Researcher: The target is a metalloendopeptidase from Araneoidea spiders. Where does our 78-residue minibinder sit on it?

Modeller: Along an exposed strand and against the surrounding helices and loops. However believable they seem, these structures and binding effects are computed, not measured.

Researcher: Here is the target sequence: MMAGVKNPRFRWPGYPGRGVVPYVIDPSVRGISRLILQGMEQYHKHTCIKFVPRTNERDYIRIFYGKGCWSIIGKSGGRQDLSLGYGCAYIGLVVHELGHAIGLFHEHQRSDRDKYINIFPRNVIQGEMHNFERTNPNNELIFTRYDYNSIMHYGNYAFSVRPNVLPTMQAKNGQKLYDPFEKPGFVESDIYAIKKFYQC

And the starting binder, our first baseline: MKLRLSADARAVAAEHGLTPEDVEAAARRALADPESIELAEGYGLSITLVRATVVGQTFRLFIVKDGKIFYAQEVEPR

Predicted complex (target, then binder):
Amino acid sequence: MMAGVKNPRFRWPGYPGRGVVPYVIDPSVRGISRLILQGMEQYHKHTCIKFVPRTNERDYIRIFYGKGCWSIIGKSGGRQDLSLGYGCAYIGLVVHELGHAIGLFHEHQRSDRDKYINIFPRNVIQGEMHNFERTNPNNELIFTRYDYNSIMHYGNYAFSVRPNVLPTMQAKNGQKLYDPFEKPGFVESDIYAIKKFYQC
Amino acid sequence: MKLRLSADARAVAAEHGLTPEDVEAAARRALADPESIELAEGYGLSITLVRATVVGQTFRLFIVKDGKIFYAQEVEPR
């Protein structure tokens, strides 16, 4: 089940029923504009989220070439940056970071995740263990069943001391876990959860 | 935690007439204040995001766990 930020102040305008997200594609990522727009189109096609080119809106996302792939979670107020830097030019990572921008948390950090995956702290890079902390249930709305294939779920080797050798997490049902860059975008449970989150 | 600014964050500070020391002190204060903590996530990157007042100007400071302030954005006060 996909989880989002509980407090509705972090939802974009039009909620409930729509979520309108003004955006700017900074010149620094102009070379991947088509990929960014393709990621946004998955939201447009399947949900009530609408990414629109910014004109004069106070609150908007600026998509730029920063260090790494990251986003502020939900509407934070004013310009908020979303980074698609080196190694981020994959449709699944674009969709993943846009998911954070609309208010979604990681699937593997859901408050109930321990019912579905095993974590192997011994295999986690020293100092990275907090990346496996569960989302605070007081800040979390859970909308769907746990889905190992969610675009918001990491793979078996996230933060591993030996990538592709020592898993840091494993599904309890034994299936393989993939990182967002290996995925084409939403699965059905992601779409359903976003529709519930914004009350489409 | 030993705080330091990346080249990108230094450039932002300089644009606003701020020293690295000004930013580091503000980040240290914000990290100690739960009300200053904001929500952010990175793929493969651990981020602590704080809203900090740096000599009368408000910034979002993006901090990795080793103390590097790798990005800064001036924002309006709340």
């Amino acid at each position: 089940m996909m989880a989002g930020v509980k407090n509705p102040r972090f939802r974009w305008p039009g909620y409930p029923g729509r979520g309108v997200v003004p955006y700017v594609i900074d010149p620094s990522v102009r070379g991947i504009s088509r990929l960014i727009l393709q990621g946004m189109e998955q939201y447009h096609k399947h949900t009530c989220i609408k990414f629109v080119p910014r004109t004069n809106e106070r609150d908007y996302i600026r998509i730029f070439y920063g260090k790494g792939c990251w986003s502020i979670i939900g509407k934070s107020g004013g310009r908020q940056d979303l980074s698609l830097g080196y190694g981020c030019a994959y449709i699944g990572l674009v969709v993943h970071e846009l998911g954070h921008a609309i208010g979604l948390f990681h699937e593997h950090q859901r408050s109930d995740r321990d019912k579905y995956i095993n974590i192997f702290p011994r295999n986690v890079i020293q100092g990275e263990m907090h990346n496996f902390e569960r989302t605070n249930p007081n800040n979390e709305l859970i909308f769907t069943r746990y889905d190992y294939n969610s675009i918001m779920h990491y793979g078996n080797y996230a933060f591993s001391v030996r990538p592709n050798v020592l898993p840091t997490m494993q599904a309890k049902n034994g299936q393989k876990l993939y990182d967002p860059f290996e995925k084409p975008g939403f699965v059905e449970s992601d779409i359903y959860a976003i529709k519930k989150f914004y009350q489409c | 935690m030993k705080l330091r600014l990346s080249a990108d964050a230094r450039a932002v500070a300089a644009e606003h007439g701020l020293t690295p020391e000004d930013v580091e002190a503000a980040a240290r204060r914000a990290l100690a204040d739960p009300e200053s903590i904001e929500l952010a996530e990175g793929y493969g990157l651990s981020i602590t995001l704080v809203r900090a007042t740096v000599v009368g100007q408000t910034f979002r400071l993006f901090i990795v766990k080793d103390g590097k302030i790798f990005y800064a954005q001036e924002v309006e006060p709340r």

Binder E41 pairs its backbone with target S71 and rests against I73, H100 and H106. Is the E41V variant going to bind worse?

Modeller: Yes, far worse in the prediction. It has no reliable placement on the target. Short, nonpolar valine probably cannot replace glutamate beside the histidines.

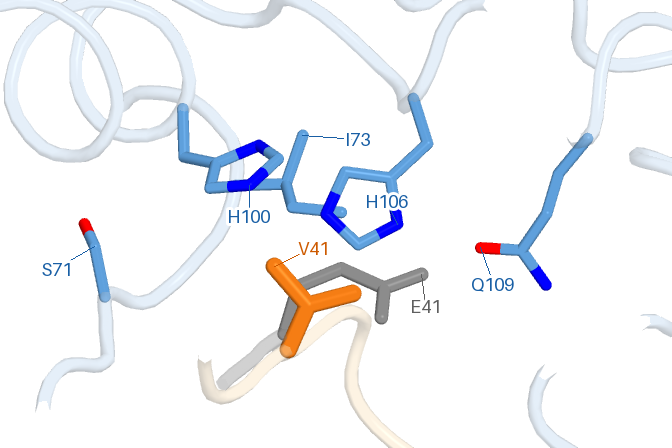
E41V near target S71, I73, H100 and H106, with the old side chain gray, the new one orange and target residues blue. Dashes in these pictures mark polar contacts in a single prediction; the description keeps to bonds found in a majority of the models.

Researcher: Binder F62 lies against target W70 and I72. Say whether F62L hurts or helps.

Modeller: It helps predicted binding greatly and becomes the baseline. Leucine keeps only W70. Binder L45 and F70 now reach target K67, and binder S46 hydrogen-bonds to target E128, though some contacts go, including hydrogen bonds from binder E38 and G44. The smaller side chain may let the interface settle differently.

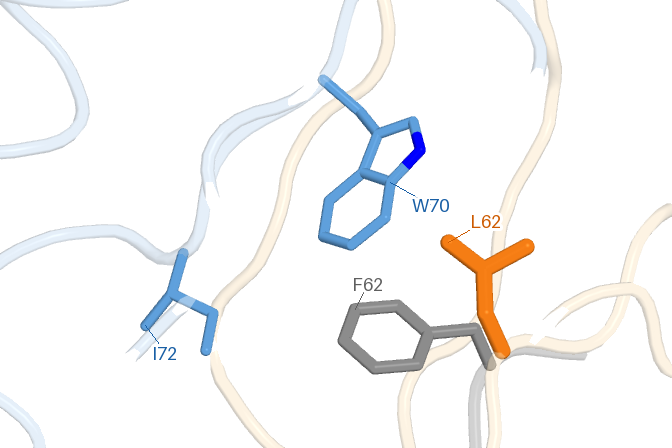
F62L beside target W70 and I72.

Researcher: Binder loop residue S46 hydrogen-bonds to target E128 and H130. What happens with S46P?

Modeller: Binding is expected to deteriorate. Proline touches target E128 but makes neither bond, so the missing hydroxyl is a likely cause.

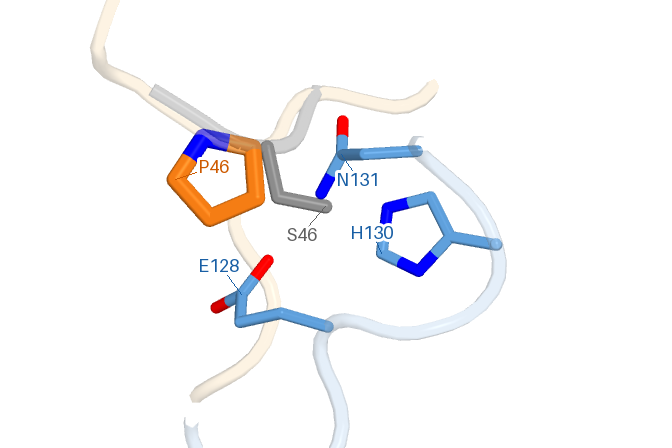
S46P with target E128, H130 and N131.

Researcher: Binder Q73 leans on target R79 and hydrogen-bonds to its backbone. Would you keep Q73I or drop it?

Modeller: Drop it; modelled binding suffers badly. Isoleucine only grazes R79 and cannot make that bond, which probably matters. Binder Y71 also loses target W70, although binder A40 gains target I72.

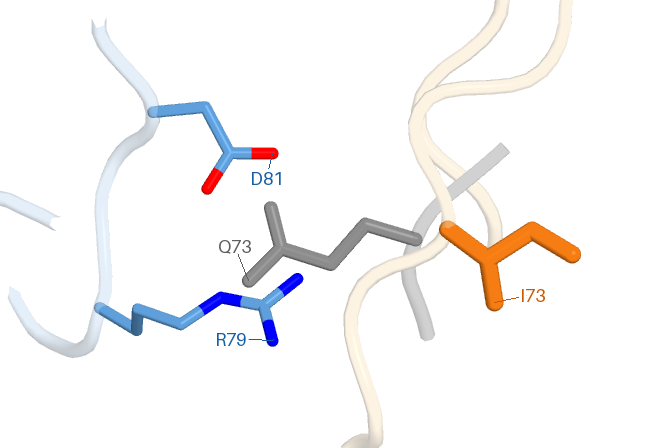
Q73I near target R79 and D81.

Researcher: Binder Y71 nestles against target F64, W70 and D81, hydrogen-bonding to the last. Does Y71L reduce binding?

Modeller: Yes, predicted binding falls sharply. Leucine holds no steady contact, though binder A40 gains target I72. It seems to lack the reach and polar tip this patch needs.

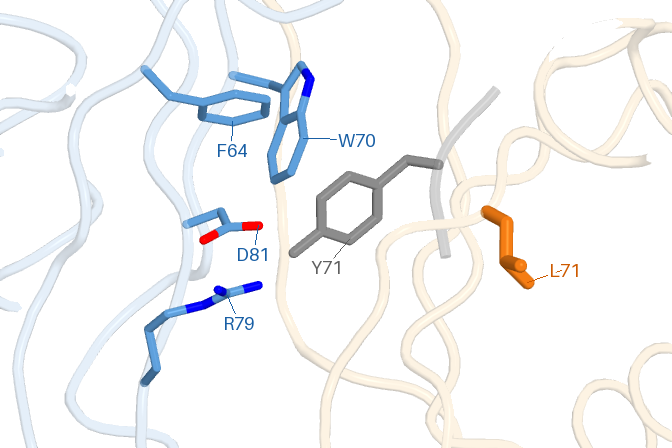
Y71L among target F64, W70, R79 and D81.

Researcher: Binder loop residue L45 touches target K67. Is the L45A variant going to bind worse?

Modeller: Yes, it is predicted to. Alanine leaves K67 and merely brushes target F159. Binder A40 again gains target I72, but the loop probably misses the bulk.

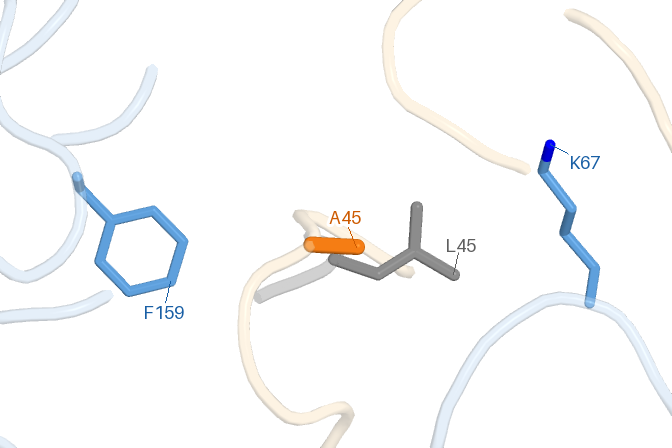
L45A with target K67 and F159.

Researcher: Binder Y43 pairs backbones with target C69, contacts L93, Y154, P180 and F181, and hydrogen-bonds to D179. Say whether Y43H hurts or helps.

Modeller: It hurts computed binding. Histidine retains the backbone pairing and much of the packing but loses target D179 and F181, probably because it is shorter. Binder L45 also slips off target K67.

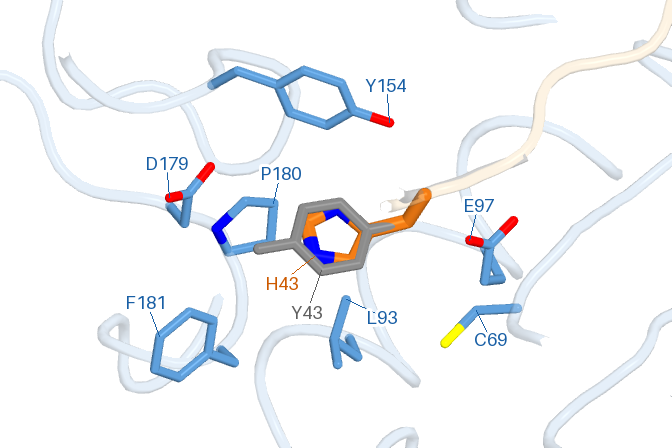
Y43H among target C69, L93, Y154, D179, P180 and F181.

Researcher: Back to binder Y71, against target F64, W70 and D81. What happens with Y71F?

Modeller: Predicted binding deteriorates severely, and no dependable bound arrangement emerges. The swap removes only the hydroxyl, suggesting that its bond to target D81 is important.

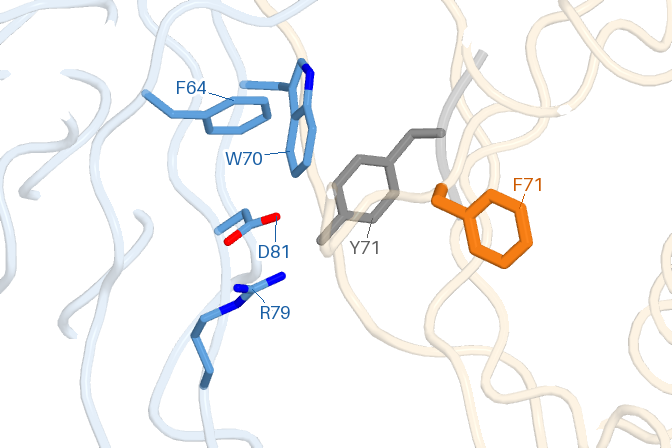
Y71F with target F64, W70, R79 and D81.

Researcher: L45F replaces the binder leucine touching target K67. Would you keep it or drop it?

Modeller: Keep it; modelled binding improves, so the baseline now carries F62L and L45F. The ring settles on target G68. Glycine leaves its backbone exposed, which may suit a flat aromatic face.

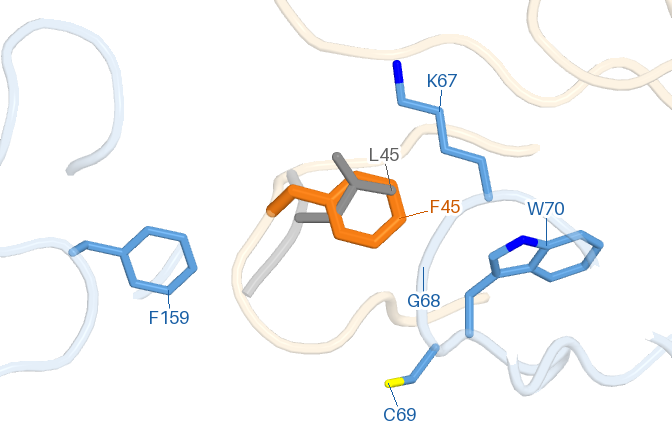
L45F near target K67, G68 and W70.

Researcher: Binder L62 rests on target W70. Does L62T reduce binding?

Modeller: Yes, the predicted loss is large. Threonine still touches W70, while binder K65 loses target E128. Those contacts hardly explain the size; perhaps threonine is too small or polar here.

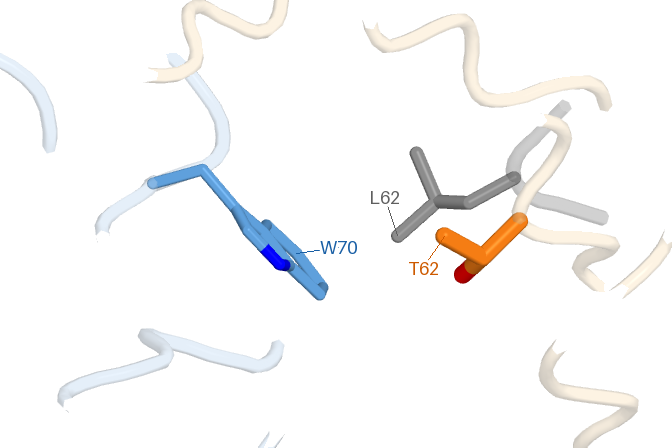
L62T beside target W70.

Researcher: Y71V also replaces the binder tyrosine facing target F64, W70 and D81. Is this variant going to bind worse?

Modeller: Yes, much worse, as modelled. Valine makes no lasting contact. Binder A40 and F45 gain target I72 and K67 respectively, and binder R78 no longer sits near the like-charged target R9, but apparently none of that replaces the tyrosine.

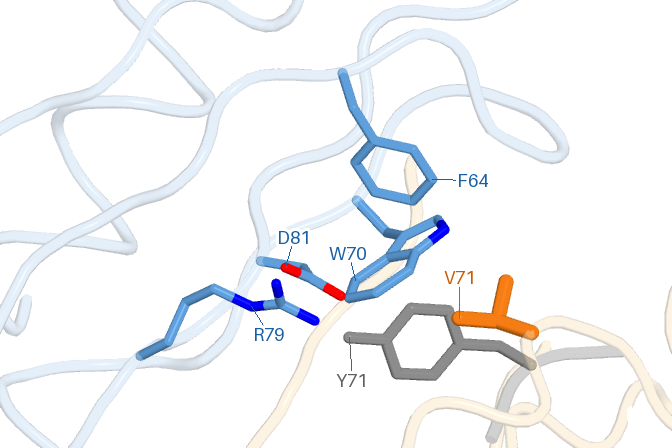
Y71V among target F64, W70, R79 and D81.

Researcher: Binder V64, on the third strand, has no consistent target contact. Say whether V64D hurts or helps.

Modeller: It helps in the prediction, joining F62L and L45F in the baseline. Aspartate forms a salt bridge with target K67, which binder F45 now also touches. Giving an idle position a complementary charge probably explains the gain.

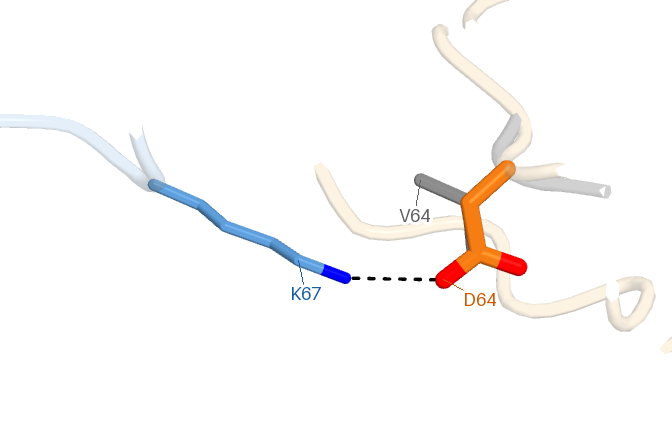
V64D beside target K67.

Researcher: Binder F70 lies against target K67 and W70. What happens with F70D?

Modeller: Binding is expected to weaken. This aspartate also forms a salt bridge with K67, but loses W70. Binder F45 loses both those target residues, and binder R60 its hydrogen bond to target G77. Aromatic packing seems worth more here than another charge pair.

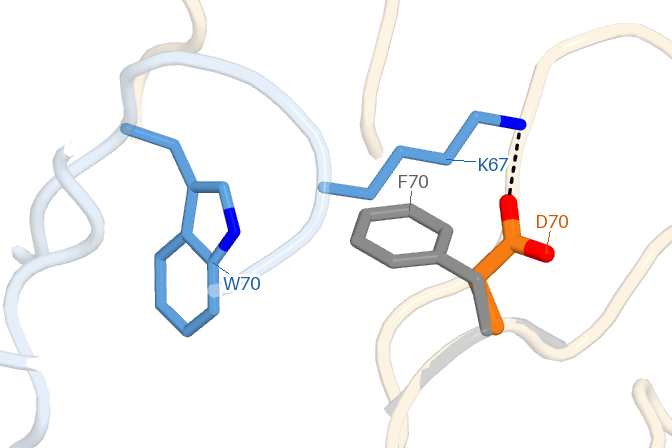
F70D with target K67 and W70.

Researcher: Binder A40, on the first strand, just skims target S71, I72 and I73. Keep A40D or drop it?

Modeller: Drop it; computed binding suffers heavily, and the variant cannot be placed with confidence. A charged group may fit poorly so near the paired strands and the isoleucines.

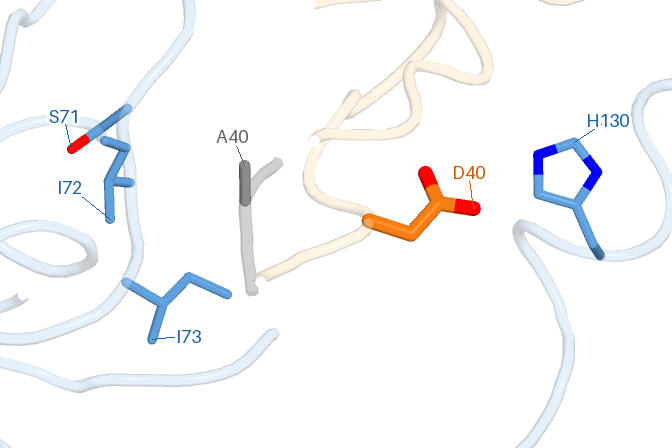
A40D, laid onto the baseline's pose, near target S71, I72 and I73.

Researcher: The backbone of binder G42 hydrogen-bonds to target Y154. Does G42P reduce binding?

Modeller: Yes, drastically in the prediction, with no trustworthy pose. Proline restricts the backbone and lacks an amide hydrogen, so it plausibly disrupts this strand.

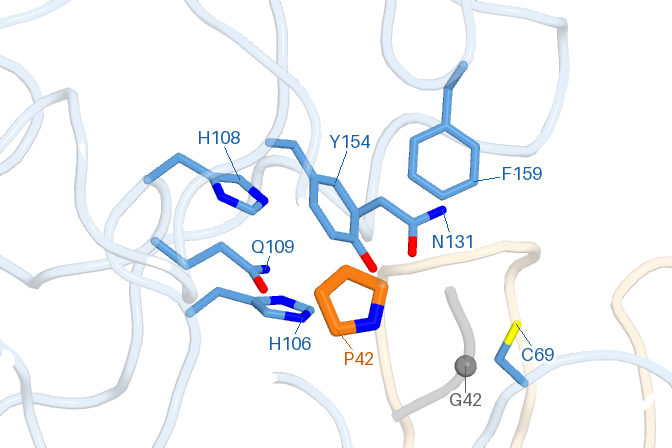
G42P, laid onto the baseline's pose, near target C69, H106 and Y154.

Researcher: G42H replaces that same binder glycine bonded to target Y154. Is this variant going to bind worse?

Modeller: Yes, predicted binding is far worse. Histidine meets target C69 and W70, but the Y154 bond disappears. Binder L39 loses target V5, and binder F45 loses target W70. Together with proline, this suggests little room for a side chain.

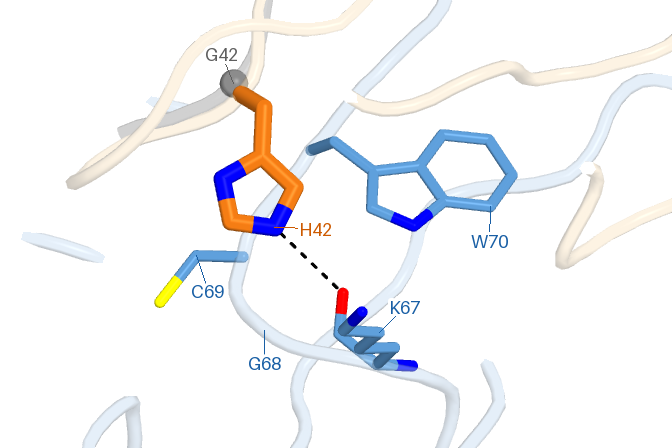
G42H near target K67, G68, C69 and W70.

Researcher: Which variant is best overall?

Modeller: The one carrying F62L, L45F and V64D, predicted to bind far better than the start, with a confidently modelled interface. Its sequence is: MKLRLSADARAVAAEHGLTPEDVEAAARRALADPESIELAEGYGFSITLVRATVVGQTFRLLIDKDGKIFYAQEVEPR

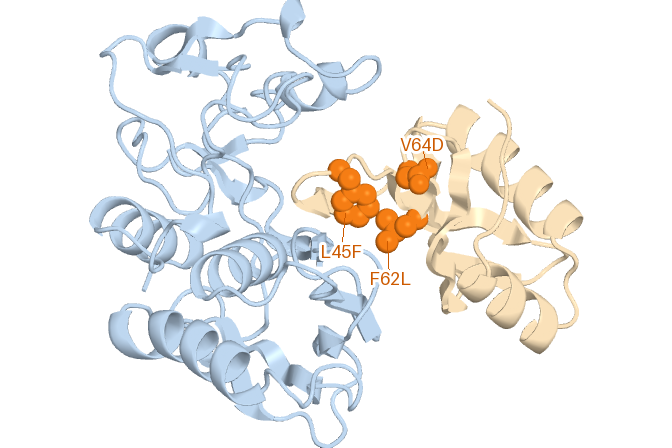
The final complex, with the target pale blue, the binder pale orange and the side chains changed by L45F, F62L and V64D as orange spheres.

Researcher: So what does this target want from a binder?

Modeller: The predictions favor a binder stretch from L39 to Y43 that pairs with the target backbone at I73, S71 and C69. It needs small residues at 40 and 42, glutamate at 41 beside the target histidines, and tyrosine at 43 reaching target D179.

Around target W70, they favor phenylalanine at binder positions 45 and 70, and leucine over phenylalanine or threonine at 62. Polar partners complete the interface: binder S46 with target E128 and H130, binder D64 with target K67, binder Y71 with target D81, and binder Q73 with the backbone of target R79.

In the binder, avoid proline at 42 or 46, bulk at 42, aspartate at 40 or 70, shorter side chains at 43 or 45, and swaps that strip the polar ends from E41, Y71 or Q73.